Engineer: The target is a transthyretin-like protein from Strongyloidea: MIRLFVIVSILFMGAAFRDQSIAVKGRLICGAKPATDVLLKLWDEDIAWPDPHDLLDQSYSNSSGEFHLTGATREFTAMEPVLSIYHDCNDGIKSGMRKLSFGLPDQYITAGLTPAKVADIGVINLELSYKEEERVDVYEEIAIEKEFILFSDRLK

The starting minibinder is: QKLPSKLYEGENSFIFRFEKGNKPINLEFDKSKISKDELLENLKIFFKEKYGVEIEVEYEKLQ

Analyst: All structures and binding effects here are computed, and only experiments could confirm them.

Engineer: What does P24T do in the binder's third strand?

Analyst: It is predicted to leave binding about the same. Pro24 only grazes the target's Glu141, and threonine adds equally faint contact with Glu134, Arg135 and Val136. Neither side chain seems to contribute much, and proline stays.

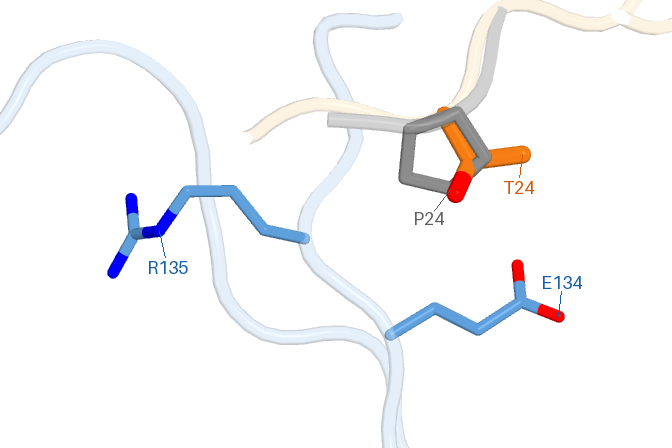
P24T near the target's Glu134 and Arg135, with the old side chain gray, the new one orange and target residues blue. These views use one predicted model apiece and draw its polar contacts as dashes; the text follows the consensus of the predictions, so the two can differ.

Engineer: And F18K, in the second strand?

Analyst: That swap is predicted to weaken binding sharply. Phe18 hardly reaches the target's Ile144, yet with lysine no reliable bound arrangement emerges. So small a contact doesn't explain the loss; the ring may instead support the binder's own fold.

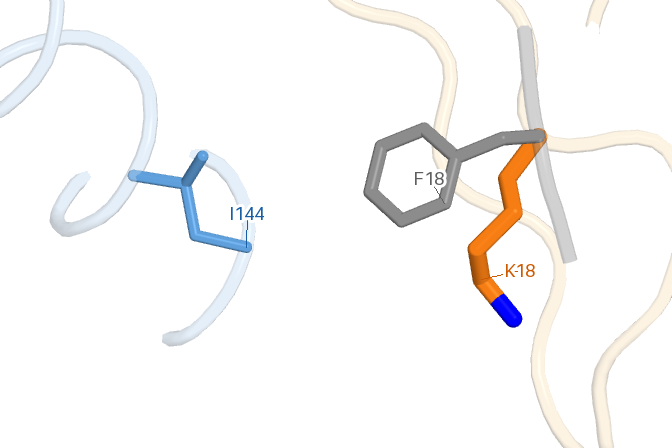
F18K, overlaid on the earlier pose, with the target's Ile144.

Engineer: What about K20L, further along that strand?

Analyst: Leucine is predicted to diminish binding, and its pose is uncertain. Lys20 lies against the target's Ile93, Lys94 and Ser95, hydrogen-bonds to the backbone of Lys94 and Gly96, and forms a salt bridge with Glu140. Leucine's side chain can supply none of those polar links, which may matter in this pose.

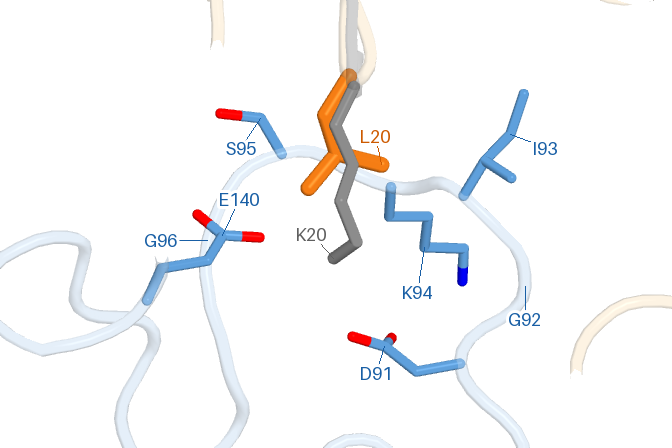
K20L, overlaid on the earlier pose, with the target's Asp91 to Gly96 and Glu140.

Engineer: How does F46Y fare in the binder's helix?

Analyst: It is predicted to strengthen binding. Phe46 rests against the target's Glu147, Phe148 and Phe151. Tyrosine keeps all of that and adds a hydrogen bond to Glu147, while the binder's Ile45 gains contact with Leu155. A ring tipped with a hydroxyl plausibly suits a spot where aromatic surface meets an acid. This becomes the working design.

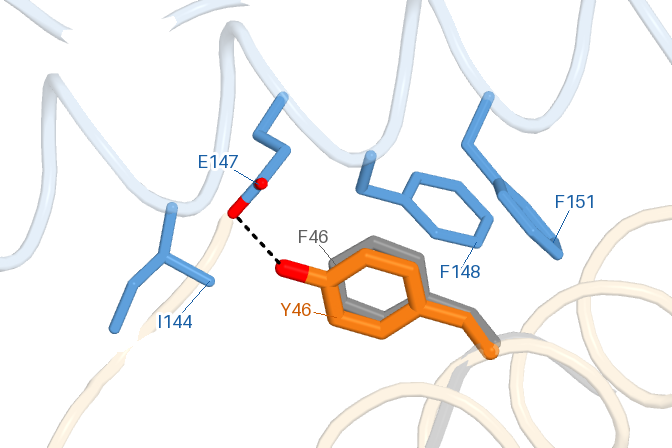
F46Y with the target's Ile144, Glu147, Phe148 and Phe151.

Engineer: With Tyr46 in place, what does K20S do?

Analyst: Serine is predicted to weaken binding greatly. Lys20 still bonds to the target's loop around Lys94 and pairs with Glu140, and it also touches Ile144, though it sits near the like charge of Arg135. The serine variant has no dependable pose, perhaps because so short a side chain cannot span these partners.

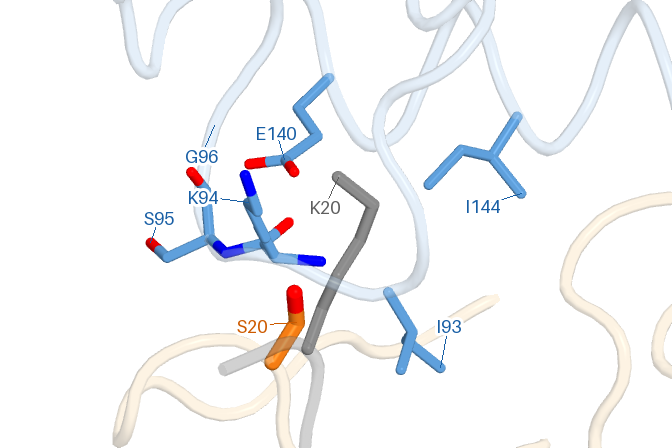
K20S, overlaid on the earlier pose, with the target's Ile93 to Gly96, Glu140 and Ile144.

Engineer: And K20N at the same position?

Analyst: Asparagine is also predicted to weaken binding, though less severely, and again the placement is unreliable. Its amide can donate hydrogen bonds but lacks lysine's reach and charge, so polarity alone appears insufficient here. Lys20 stays.

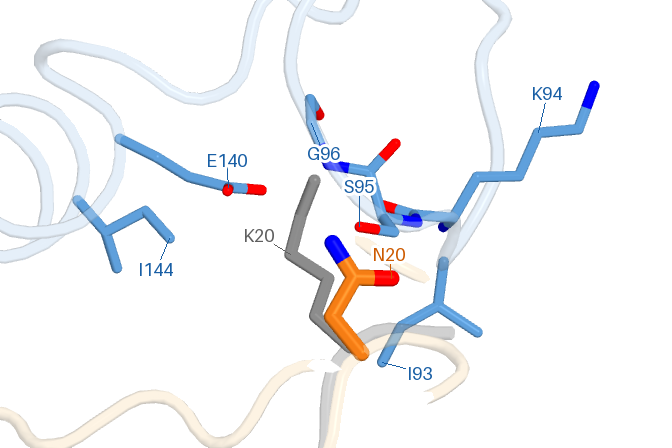
K20N, overlaid on the earlier pose, with the target's Ile93 to Gly96, Glu140 and Ile144.

Engineer: What happens with L3A, in the first strand?

Analyst: The swap is predicted to diminish binding. Leu3 leans on the target's Ile93 in the working design, whereas the alanine variant cannot be placed with confidence. Trimming the side chain to a methyl group probably gives up that hydrophobic contact.

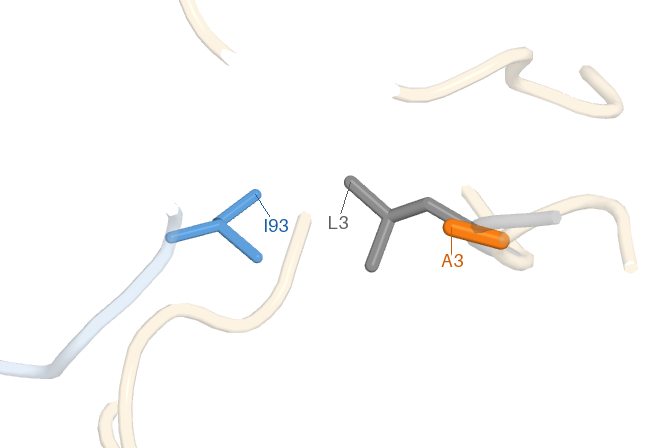
L3A, overlaid on the earlier pose, with the target's Ile93.

Engineer: How about E28V, in the third strand?

Analyst: This one is predicted to boost binding greatly. Glu28 holds the target's Glu145 through a backbone hydrogen bond, which valine keeps while adding contact with Gln58. The binder shifts: its Ile25 leaves Glu140, its Ile15 settles on Leu55 and Leu56, and its Asn26 meets Leu55. Valine favors strands and removes a negative charge near an acidic surface, and either could help. The working design now carries Tyr46 and Val28.

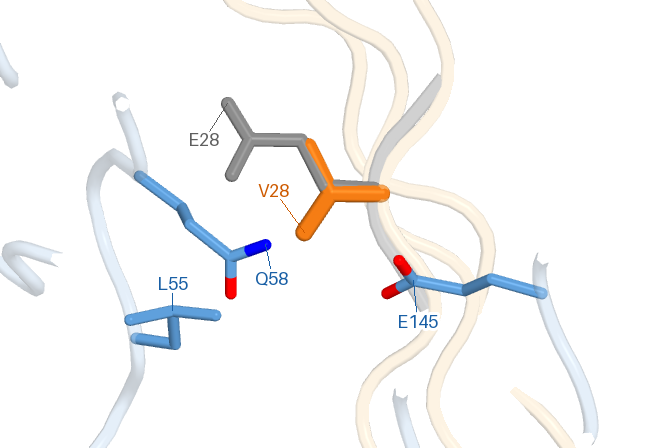
E28V with the target's Leu55, Gln58 and Glu145.

Engineer: What does its neighbor do with L27H?

Analyst: Histidine is predicted to weaken binding substantially. Leu27 nestles against Ile144 and Glu145 on the target's helix, and the variant finds no convincing pose. A flat, polar ring is probably a poor substitute for a branched hydrocarbon there.

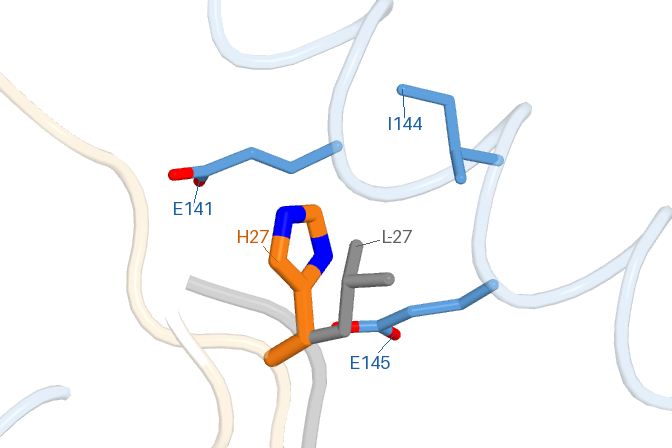
L27H, overlaid on the earlier pose, with the target's Glu141, Ile144 and Glu145.

Engineer: Back in the binder's helix, what about E49F?

Analyst: The swap is predicted to diminish binding sharply. Phenylalanine touches the target's Phe151 just as Glu49 does, but the binder moves. Its Leu3 and Lys20 return to the loop around Ile93, while its Ile15 and Asn26 lose the Leu55 and Leu56 patch. That trade may be the cost, although the local contact doesn't explain the movement.

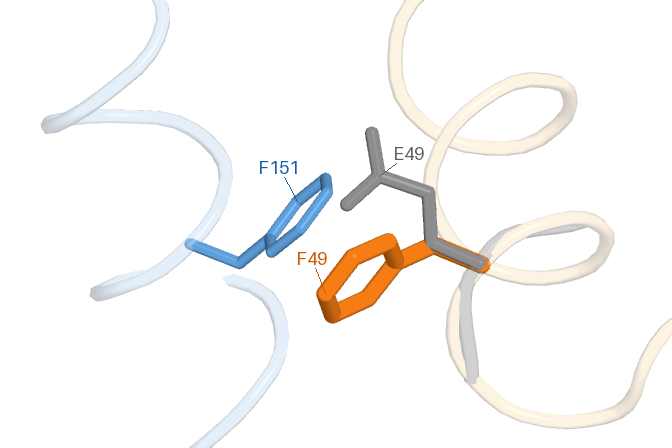
E49F with the target's Phe151.

Engineer: And I45Y, one helical turn earlier?

Analyst: Tyrosine there is predicted to weaken binding considerably. Both side chains contact the target's Phe151 and Leu155, but the pose changes. The binder's Lys23 gains a salt bridge with Asp137 and its Ile25 regains Glu140, while the Leu55 and Leu56 contacts disappear. The bulkier ring may push the binder off that patch.

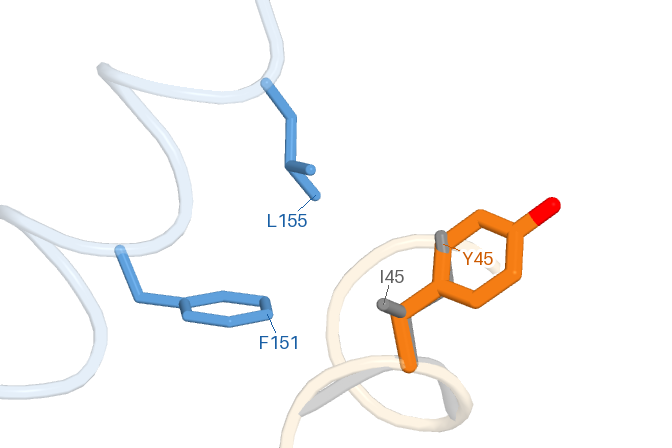
I45Y with the target's Phe151 and Leu155.

Engineer: What does L27F give?

Analyst: It is predicted to diminish binding by a wide margin. Phenylalanine keeps leucine's contacts with the target's Ile144 and Glu145, but the binder's tail loosens: Leu62 loses the target's Arg74, and Gln63 loses Ala72 and a hydrogen bond to the backbone of Leu113. Since polar and nonpolar rings both fare badly, leucine's shape seems to matter.

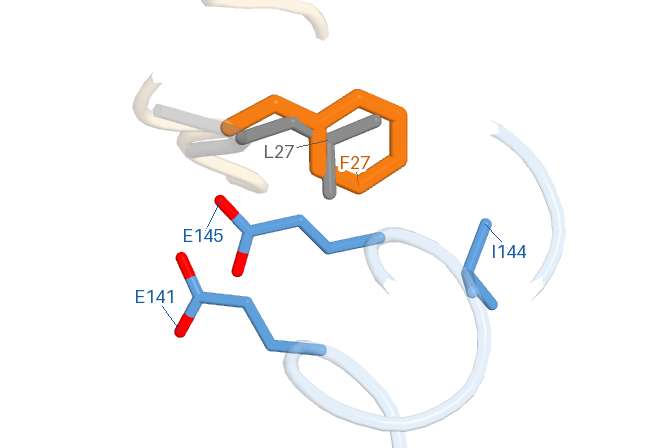
L27F with the target's Glu141, Ile144 and Glu145.

Engineer: How does I25N turn out, on the same strand?

Analyst: Asparagine is predicted to weaken binding greatly. It touches the target's Glu141, as Ile25 does, while the binder's Gln63 again lets go of Ala72 and Leu113. The local contact offers no explanation, but asparagine is less hydrophobic and less suited to strands, so the binder's sheet may suffer.

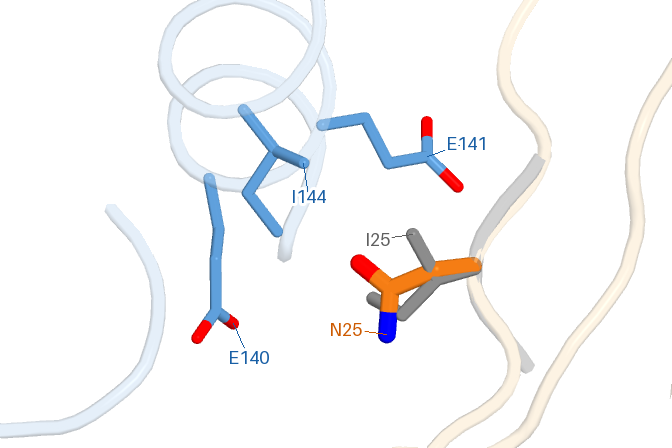
I25N with the target's Glu140, Glu141 and Ile144.

Engineer: What about K50D, in the helix?

Analyst: This charge reversal is predicted to diminish binding severely. Lys50 lies along the target's Glu147 and forms a salt bridge with it. With aspartate there is no trustworthy pose, likely because attraction gives way to repulsion between two acids.

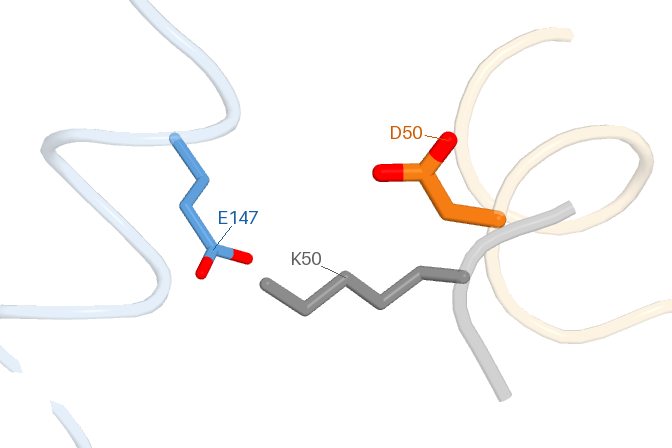
K50D with the target's Glu147.

Engineer: And L43R, in the same helix?

Analyst: Arginine is predicted to weaken binding a great deal. It contacts the target's Phe148 just as Leu43 does, so the contacts alone don't account for the drop. One possibility is that its charge is costly to bury beside that aromatic ring.

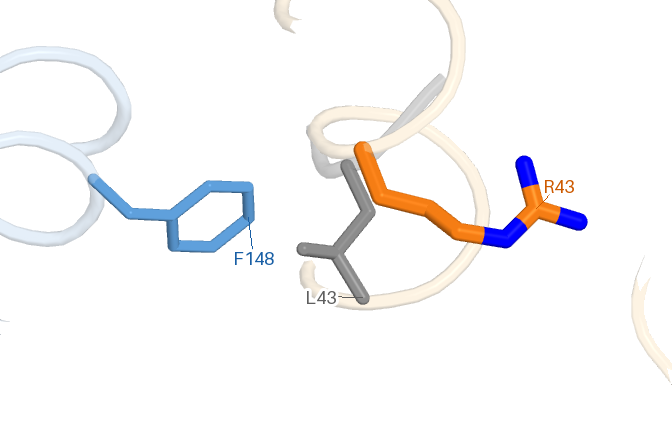
L43R with the target's Phe148.

Engineer: What does K20Y do in the present working design?

Analyst: Binding is predicted to stay roughly level. Since Val28 came in, Lys20 retains only its salt bridge with the target's Glu140, and tyrosine makes no lasting contact. Elsewhere, the binder's Phe29 gains Glu145 and its Ile15 loses Leu56. Position 20 may matter less in the shifted pose, though tyrosine is untested in the earlier one. Lysine stays.

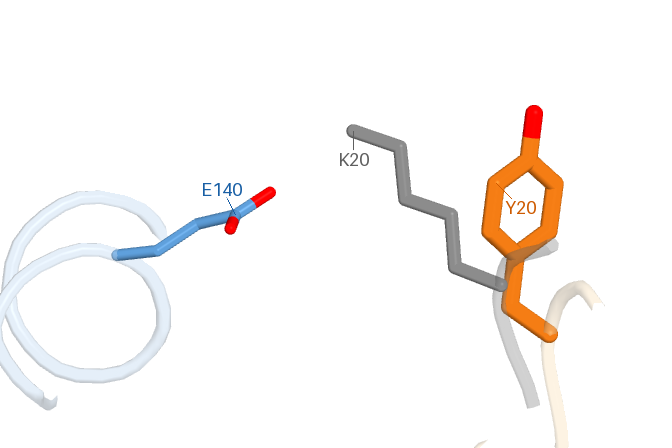
K20Y with the target's Glu140.

Engineer: How does E49A compare?

Analyst: Alanine is predicted to diminish binding, though less than phenylalanine does. It still touches the target's Phe151, and the same shift follows, toward Ile93 and away from Leu55 and Leu56. With both a large and a small nonpolar residue doing this, bulk alone is an unlikely cause. Glutamate's charge or polarity may help hold the pose.

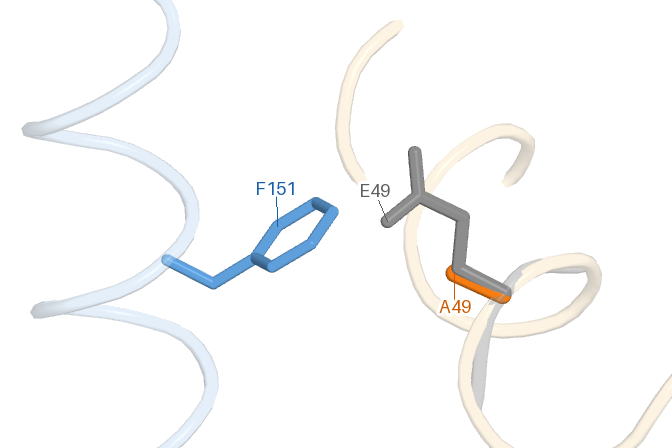
E49A with the target's Phe151.

Engineer: What happens with R17E, in the second strand?

Analyst: That swap is predicted to weaken binding sharply. Arg17 forms a salt bridge with the target's Asp54, whereas glutamate keeps no stable contact. The binder again slides toward Ile93 and off Leu55 and Leu56. Repulsion from Asp54 could be what dislodges it from the neighboring leucines.

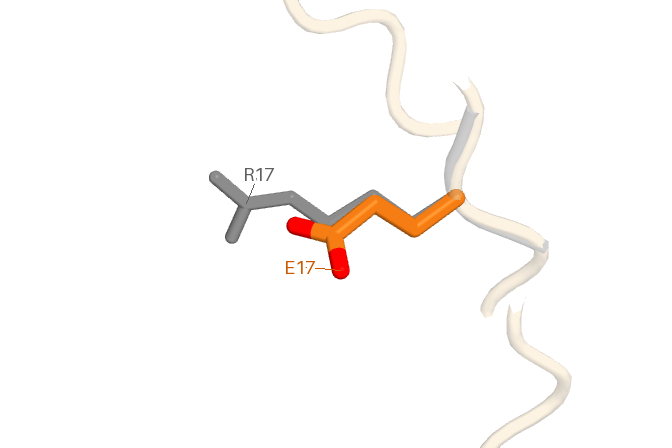
R17E, with no target residue close enough to be drawn.

Engineer: And E11P, in the loop before that strand?

Analyst: Proline is predicted to strengthen binding, so it joins the working design. Glu11 touches only the target's Thr70, while proline lies across Thr70, Gly71 and Ala72. The binder's Tyr8 gains contact with Leu56, and its Asn12 and Ser13 hydrogen-bond to Asp57, although its Gln63 loses Ala72. Proline may stiffen the turn in a suitable shape, and it also removes an acid from a loop that approaches Asp57.

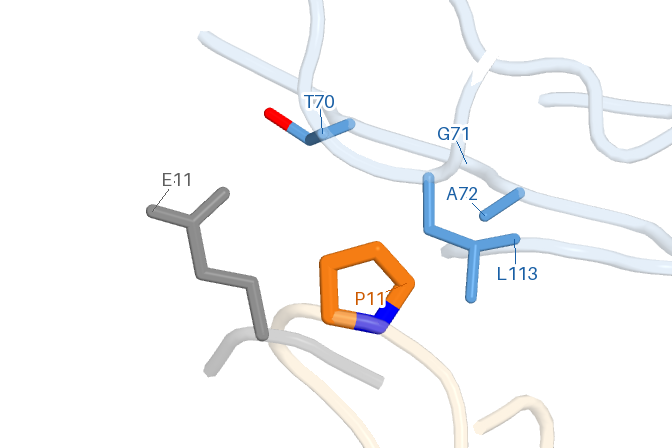
E11P with the target's Thr70, Gly71, Ala72 and Leu113.

Engineer: Which design comes out best overall?

Analyst: The one combining F46Y, E28V and E11P. It is predicted to bind far more strongly than the start, with a confidently modelled interface. Its sequence is: QKLPSKLYEGPNSFIFRFEKGNKPINLVFDKSKISKDELLENLKIYFKEKYGVEIEVEYEKLQ

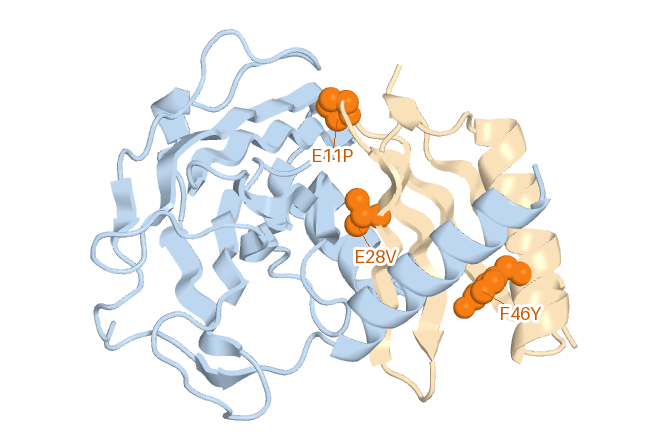
The whole final complex, with the target pale blue, the binder pale orange and the side chains changed by E11P, E28V and F46Y as orange spheres.

Engineer: What does this target want from a binder?

Analyst: The predictions favor gripping two surfaces together. One is the target's helical stretch from Glu140 to Leu155. There the binder's Phe29, Leu39, Asn42 and Leu43 gather around Phe148, Ile45 covers Phe151 and Leu155, and Tyr46 combines aromatic packing with a hydrogen bond to Glu147. Branched hydrophobic side chains suit binder positions 25, 27, 43 and 45, while 49 does best as glutamate and 50 as a lysine facing Glu147.

The other surface is the target's strands around Leu55 and Ala72. Here the predictions favor valine at binder position 28, hydrophobic contact from Tyr8 and Ile15, arginine at 17, and proline at 11 followed by hydrogen-bonding partners for Asp57. The binder's Leu62 and Gln63 add contact around Leu113.

They disfavor acids at binder positions 17 and 50, rings at 27 and 45, lysine at 18, asparagine at 25, arginine at 43 and nonpolar replacements at 49. Keeping a local contact is no guarantee: every swap that moves the binder off the target's Leu55 is predicted to weaken binding, even when it gains contacts elsewhere.